The target is a type II toxin-antitoxin system HicB family antitoxin from Parasutterella.

Target sequence: MRLSYPCEVSRDPESGQVILECKNPSAFAFGDSLEAAEMDMHSLLLDCVADYVDEGKIFPTTVKRPKKNEVSVELTASETVKVLFLNSMIETRTKPIQIARRLGVAKQEVTRILNPRQKTKIDTLERAIEATGKKLIYSVV

Starting nanobody sequence: QLQLVESGGGLVQAGGSMRLSCAASRNIINDGVGWHRQAPGKQRELVAKIFRSMTTYADSVKGRFTISRDNTKNTVYLQMNSLKVEDTAVYYCAAYVREDRRLYWGQGTQVTVSS

Co-folded model of the target and the binder:
Amino acid sequence: MRLSYPCEVSRDPESGQVILECKNPSAFAFGDSLEAAEMDMHSLLLDCVADYVDEGKIFPTTVKRPKKNEVSVELTASETVKVLFLNSMIETRTKPIQIARRLGVAKQEVTRILNPRQKTKIDTLERAIEATGKKLIYSVV
Amino acid sequence: QLQLVESGGGLVQAGGSMRLSCAASRNIINDGVGWHRQAPGKQRELVAKIFRSMTTYADSVKGRFTISRDNTKNTVYLQMNSLKVEDTAVYYCAAYVREDRRLYWGQGTQVTVSS
Repeated sequence: MRLSYPCEVSRDPESGQVILECKNPSAFAFGDSLEAAEMDMHSLLLDCVADYVDEGKIFPTTVKRPKKNEVSVELTASETVKVLFLNSMIETRTKPIQIARRLGVAKQEVTRILNPRQKTKIDTLERAIEATGKKLIYSVV
Repeated sequence: QLQLVESGGGLVQAGGSMRLSCAASRNIINDGVGWHRQAPGKQRELVAKIFRSMTTYADSVKGRFTISRDNTKNTVYLQMNSLKVEDTAVYYCAAYVREDRRLYWGQGTQVTVSS
């Protein structure tokens, strides 16, 4: 299931700008329309992932239904799995050099795998998760 | 109440540079701060935003404009390089105050780029 983050929706009375606020992670976005604000929030969430990793912090993985005054901002499937991989590295204290060694790839390839904005093939993400000692499980409901 | 005062606007030739300043009446370290602009007959649009270490730019200004912040002076800057006639607009500073769940706006500063 894709990670999704409930964001409170409001409007600025002076400009009419749509404002989105996510509480966890703490982030806000605004735009001329709800769609513009949602795109801004998605981009900010990816930046937040990078900041959490740099700080050695687990990124929130909650999937919650939005309340009446909220919308959900979703990560893509590949972004979702990458967050799970990055959290797994932090939980298991696995360092990037260990990922490089266990996957048999260059340091530059690990840098791409660690980047939340870079697309990574599902087979590579599965191997990366396994290199932390965890398993990626699949199901269709 | 938060007050924002823009300064640094004026007339500049195309290809030139200009730096805008936005002075806040209090500490804005935990607030999102951005620059918007509104050209005659157009809607106000986001130009650049800064929140913590994160910056966002409109595609039309990417690589030419730089937003930065000096928290000791409660001031946010917009460095504008390689200015184009299309950059002519009133530039507004805005800050998002989470407690109020609203944007606060400055009064704007005119930037005019002549060919």

All structures and binding effects here are computed predictions that only experiments could confirm.

## Variant 1

In the nanobody, CDR1 Asp31 grazes target Phe28, and CDR2 Phe51 rests against the same ring. Is binding impaired by D31S with F51Y?

Result: Yes, predicted binding is impaired. The complex cannot be modelled reliably, so contacts offer no explanation, and neither mutation can be blamed alone. The starting design stays.

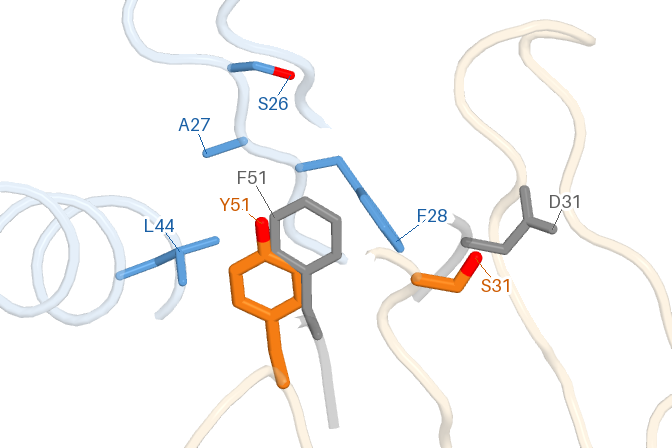
D31S and F51Y near target Phe28 and Leu44, with old side chains gray, new ones orange and target residues blue. Here and below, any dashes link polar atoms that lie close in one sampled model; the discussion ignores those that don't recur across predictions.

## Variant 2

In CDR2, Phe51 touches target Phe28, while Met54 lies against the target's helical Asp47 and Cys48. Is it true that F51Q with M54R would leave binding unaffected?

Result: No, predicted binding rises sharply, and both mutations carry forward. Gln51 hydrogen-bonds to the backbone of target Phe28 and touches Leu44. Arg54 forms salt bridges with target Asp40 and Asp47 and a hydrogen bond with Ser43. A positive charge probably suits this acidic surface despite target Arg117 nearby, though each mutation's share is unknown.

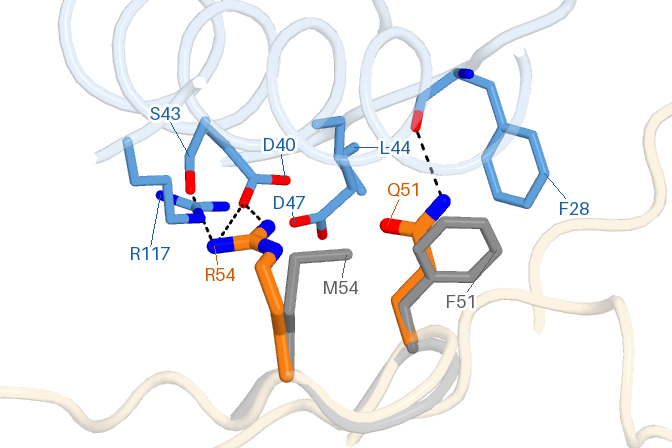
F51Q and M54R near target Phe28, Asp40, Leu44 and Asp47, with the old binder overlaid on the new pose.

## Variant 3

CDR3 Arg98 makes a salt bridge to target Glu21, hydrogen-bonds to Ser26 and the Cys22 backbone, and touches Phe28. What does R98H do to binding?

Result: It greatly weakens predicted binding and is dropped. His98 still touches target Phe28 and hydrogen-bonds to Glu21, but the salt bridge and the bonds to Cys22 and Ser26 disappear. The shorter, stiffer histidine probably cannot reach as far.

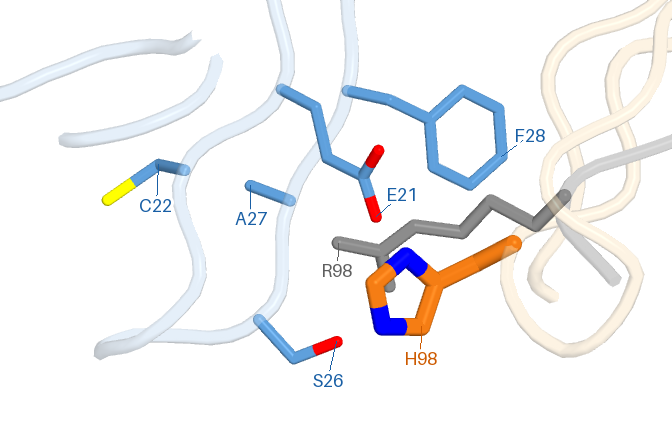
R98H beside target Glu21, Cys22, Ser26 and Phe28.

## Variant 4

CDR2 Lys49 pairs with target Asp40, lies against Phe30 and hydrogen-bonds to its backbone. Binder Arg98 engages target Glu21, Cys22, Ser26 and Phe28. Does K49A with R98I hurt or help binding?

Result: It hurts predicted binding badly, and neither mutation is kept. There is no dependable model of this complex. Nonpolar replacements cannot form the original salt bridges, a plausible but unconfirmed cause.

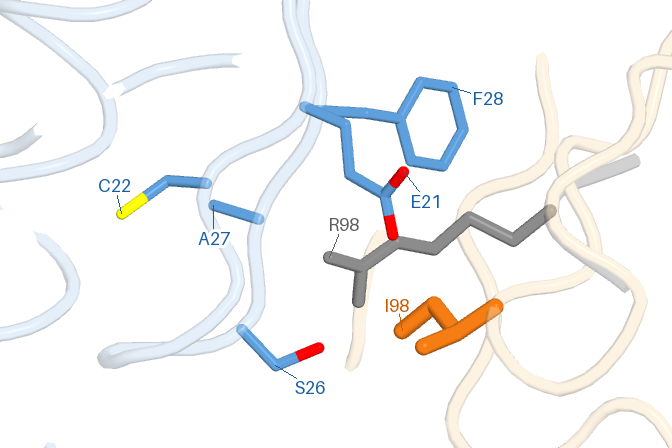
R98I near target Glu21, Cys22, Ser26 and Phe28.

## Variant 5

CDR1 Gly32 only brushes target Phe28 and Phe30, both strand residues. Can you order G32Y without worrying about losing binding?

Result: Yes, binding is predicted to improve, making this the best design so far. Tyr32 settles against both target rings, probably filling space that glycine leaves empty. Binder Arg52 also gains contact with target Leu44 and Cys48, although framework hydrogen bonds to target Gln17 and Asp32 are lost.

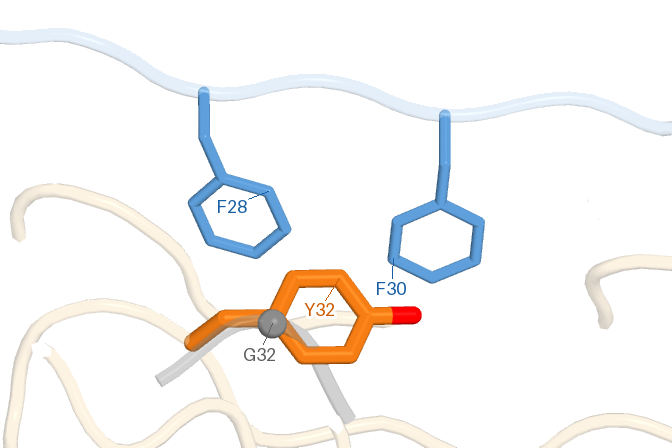
G32Y beside target Phe28 and Phe30.

## Variant 6

CDR2 Arg52 lies along target Leu44 and Cys48 and forms a salt bridge with Asp51. Is binding impaired by R52G?

Result: Yes, predicted binding is severely impaired, so Arg52 stays. Gly52 has no lasting contact with the target. Removing the side chain probably costs both the packing and the charge pairing on this helix.

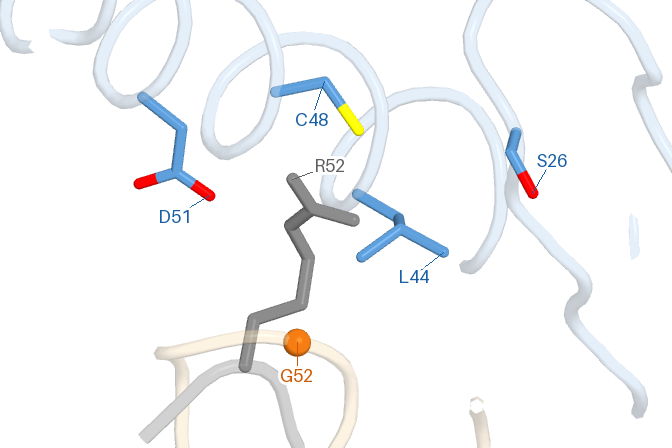
R52G near target Leu44, Cys48 and Asp51.

## Variant 7

Tyr32 in CDR1 sits against target Phe28 and Phe30. Is it true that Y32M would leave binding unaffected?

Result: No, computed binding drops steeply, and Tyr32 is retained. Met32 touches the same rings, but binder Gln51 loses its hydrogen bond to the target backbone, and binder Arg52 leaves target Leu44. A rigid aromatic ring may fit the phenylalanines, and support neighbouring contacts, better than a flexible chain.

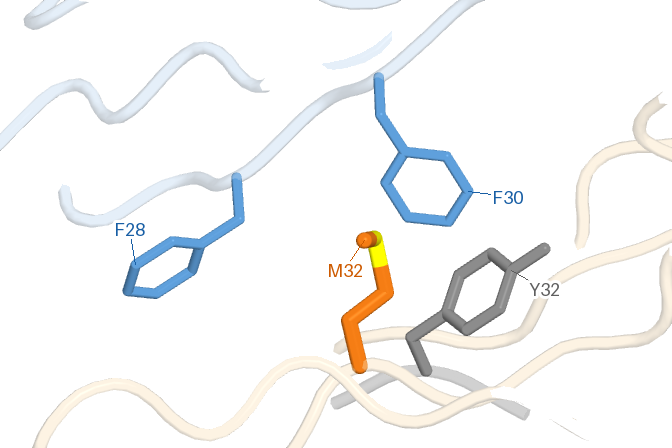
Y32M beside target Phe28 and Phe30.

## Variant 8

Binder Arg52 meets target Leu44, Cys48 and Asp51. In the best design so far, binder Arg98 only hydrogen-bonds to target Ser26. What does R52I with R98S do to binding?

Result: The pair weakens predicted binding and is set aside. Ile52 touches target Leu44 and Asp51 but cannot form a salt bridge, and Ser98 makes no stable contact, perhaps being too short. Either loss could contribute.

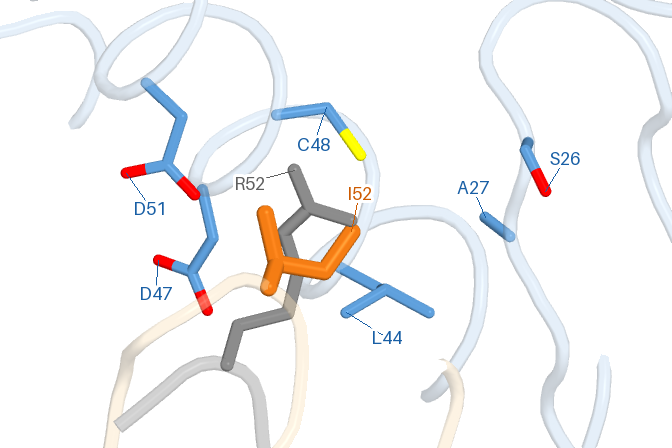
R52I near target Leu44, Cys48 and Asp51.

## Variant 9

Arg98 in CDR3 hydrogen-bonds to Ser26 in a target loop. Can you order R98Q without worrying about losing binding?

Result: Yes, binding is expected to improve, and this becomes the best design so far. Gln98 keeps the bond to target Ser26, while binder Asp31 loses touch with target Phe28, so the contacts do not explain the gain. Glutamine may supply the same bond without having to accommodate an unpaired charge.

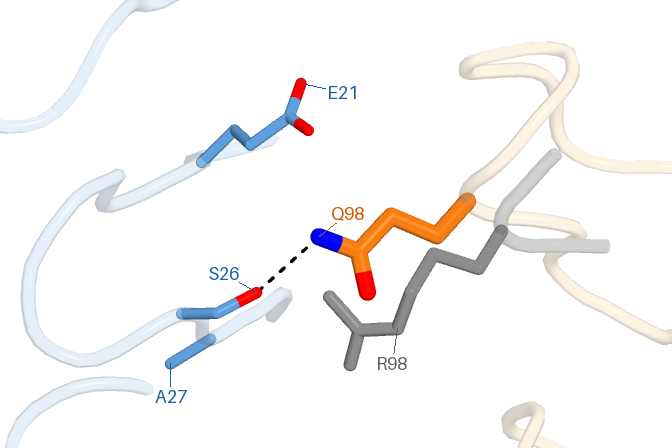
R98Q beside target Glu21, Ser26 and Ala27.

## Variant 10

Binder Arg52 now hydrogen-bonds to the backbone of target Ser26, besides touching Leu44 and Cys48 and pairing with Asp51. Does R52T hurt or help binding?

Result: It hurts considerably in the prediction and is not kept. Thr52 only skims target Leu44 and Asp51. Like glycine, threonine seems to lack the length and charge that this site favors.

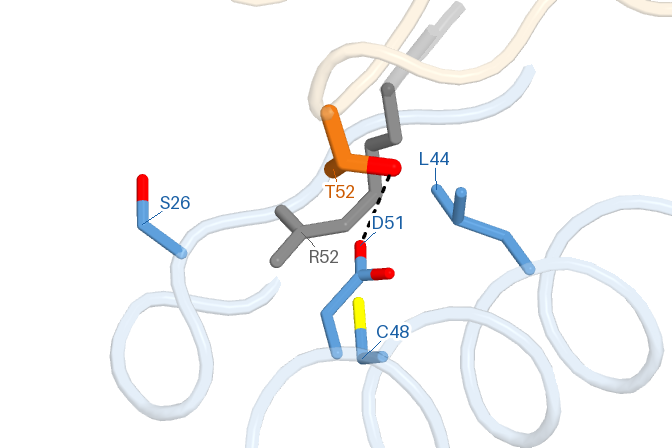
R52T near target Ser26, Leu44, Cys48 and Asp51.

## Variant 11

CDR3 Leu103 nestles against target Asp12 and Phe30. Is binding impaired by L103F?

Result: Yes, modelled binding is impaired, so Leu103 stays. Phe103 keeps those contacts and adds target Ile19, but binder Arg54 loses a salt bridge to target Asp51 and approaches the positively charged target Arg117. The bulkier ring may nudge the nanobody into a poorer fit.

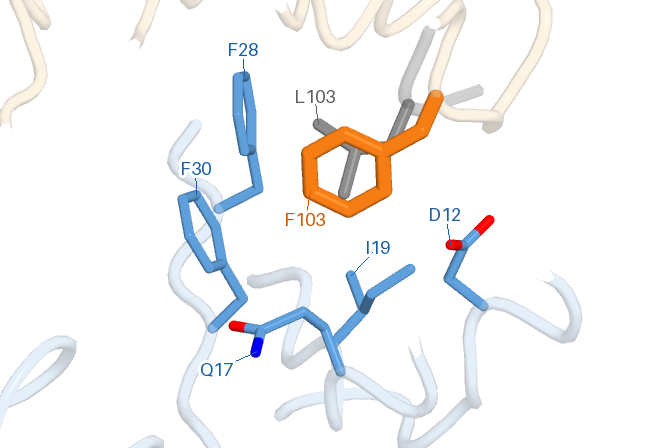
L103F among target Asp12, Ile19 and Phe30.

## Variant 12

In CDR3, Tyr96 hydrogen-bonds to target Glu21 and touches Phe28, while Arg101 forms salt bridges with target Glu8 and Glu21. Is it true that Y96I with R101Y would leave binding unaffected?

Result: No, predicted binding falls sharply, and the pair is dropped. Both new side chains touch target Phe28, and Tyr101 also meets target Glu21, but the polar bonds to the glutamates vanish. Binder Gln98 also loses target Ser26. Packing alone seems a poor substitute on these acidic strands.

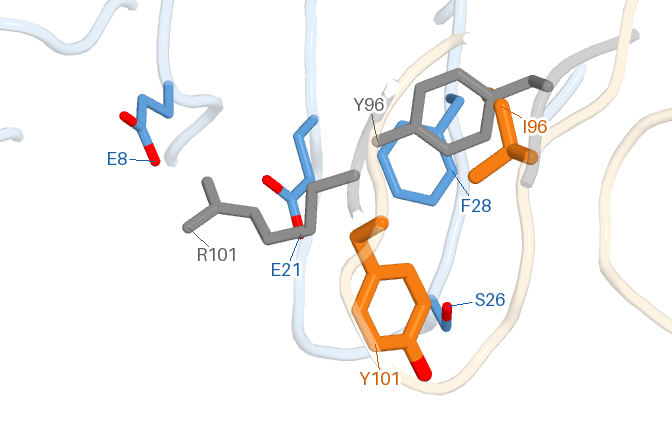
Y96I and R101Y near target Glu8, Glu21, Ser26 and Phe28.

## Variant 13

CDR2 Arg54 forms salt bridges with target Asp47 and Asp51 and hydrogen-bonds to the Asp47 backbone. What does R54W do to binding?

Result: It weakens computed binding greatly, so Arg54 remains. Trp54 lies over target Asp47, Cys48 and Asp51, hydrogen-bonding to the last, while binder Arg52 loses contact with target Leu44 and Cys48. The neutral ring probably cannot replace the charge pairing and may crowd its neighbour.

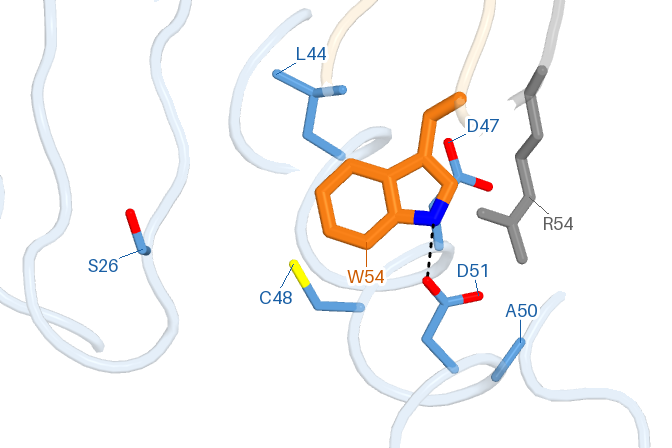
R54W beside target Asp47, Cys48 and Asp51.

## Variant 14

Binder Tyr96 contacts target Glu21 and Phe28, and binder Arg101 bridges target Glu8 and Glu21. Does Y96L with R101K hurt or help binding?

Result: It hurts predicted binding severely, and neither mutation carries forward. Leu96 touches target Phe28 but has no hydroxyl for Glu21. Lys101 pairs with target Glu21, misses Glu8 and sits near the like-charged target Lys23. A thinner polar network is the likely cause, though the mutations' effects cannot be separated.

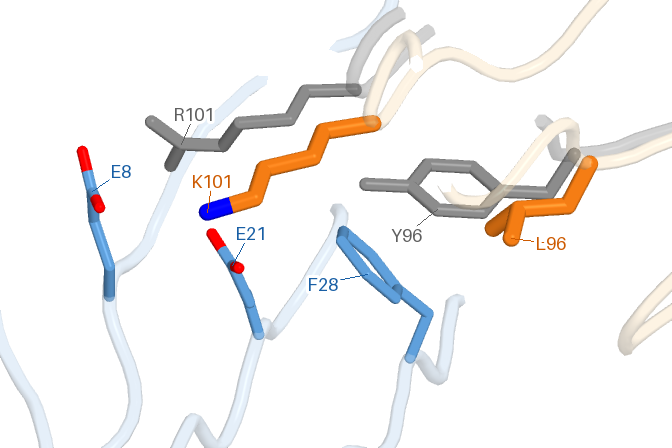
Y96L and R101K near target Glu8, Glu21 and Phe28.

## Variant 15

Binder Arg54 pairs with Asp47 and Asp51 on the target helix. Can you order R54V without worrying about losing binding?

Result: No, binding is predicted to drop a long way, and the mutation is discarded. The nanobody shifts position, with Val54 touching target Leu44 and Asp47. Small valine and large tryptophan both fare poorly, which suggests that charge matters here more than size.

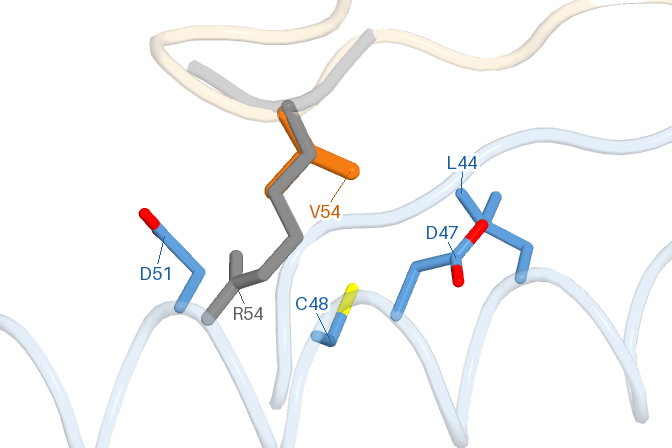
R54V near target Leu44, Asp47 and Asp51, with the old binder overlaid on the new pose.

## Variant 16

Leu103 in CDR3 contacts target Asp12 and Phe30. Is binding impaired by L103Y?

Result: Yes, predicted binding is heavily impaired, and leucine stays. Tyr103 adds contacts with target Gln17 and Ile19, but binder His36 leaves target Phe30, and binder Gln51 and Arg52 leave target Leu44. As with phenylalanine, extra bulk seems to gain local contacts while disturbing others.

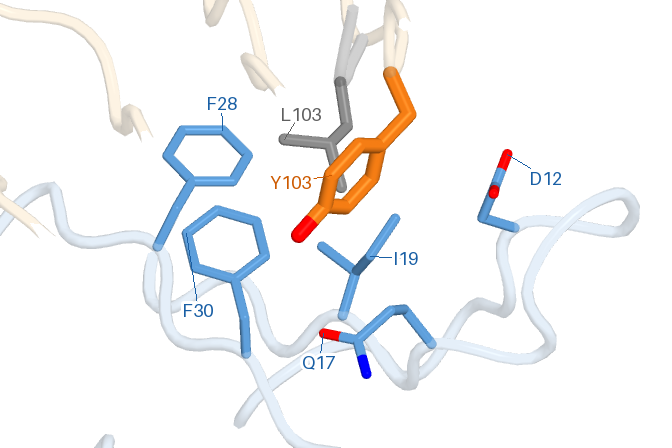
L103Y among target Asp12, Gln17, Ile19 and Phe30.

## What this target wants

The best design overall is variant 9, carrying G32Y, F51Q, M54R and R98Q. Its predicted binding is far better than the starting design's, and its interface is modelled with confidence.

Final sequence: QLQLVESGGGLVQAGGSMRLSCAASRNIINDYVGWHRQAPGKQRELVAKIQRSRTTYADSVKGRFTISRDNTKNTVYLQMNSLKVEDTAVYYCAAYVQEDRRLYWGQGTQVTVSS

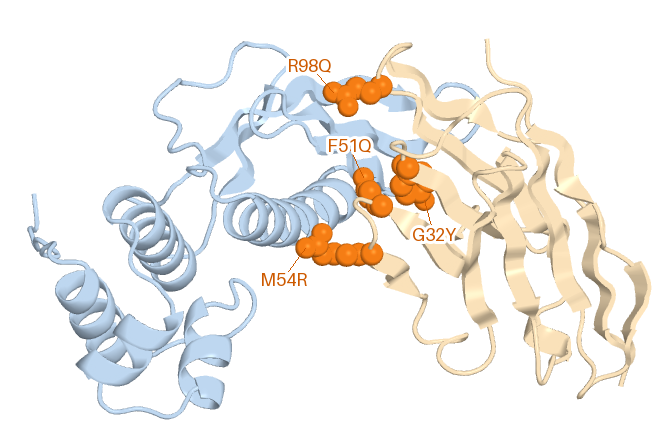
The final complex, with the target pale blue, the binder pale orange and side chains that differ from the start as orange spheres.

Against the target's acidic helical surface, the predictions favor long, positive side chains in CDR2: Arg52 for target Asp51, and Arg54 for target Asp47 and Asp51. Binder Lys49 pairs with target Asp40, and binder Gln51 bonds to the backbone of target Phe28, though neither is tested alone.

Target Phe28 and Phe30 favor an aromatic partner at binder position 32, where tyrosine outranks glycine and methionine. Binder position 98 does best with glutamine, neutral and able to reach target Ser26. Paired mutations suggest keeping binder Tyr96 for target Glu21, and binder Arg101 for target Glu8 and Glu21. Framework His36 and Trp105 also contact the target but are never varied.

The predictions argue against uncharged replacements at binder positions 52 and 54, histidine at 98, and aromatic rings at 103, where the smaller leucine is favored even though it touches less of the target.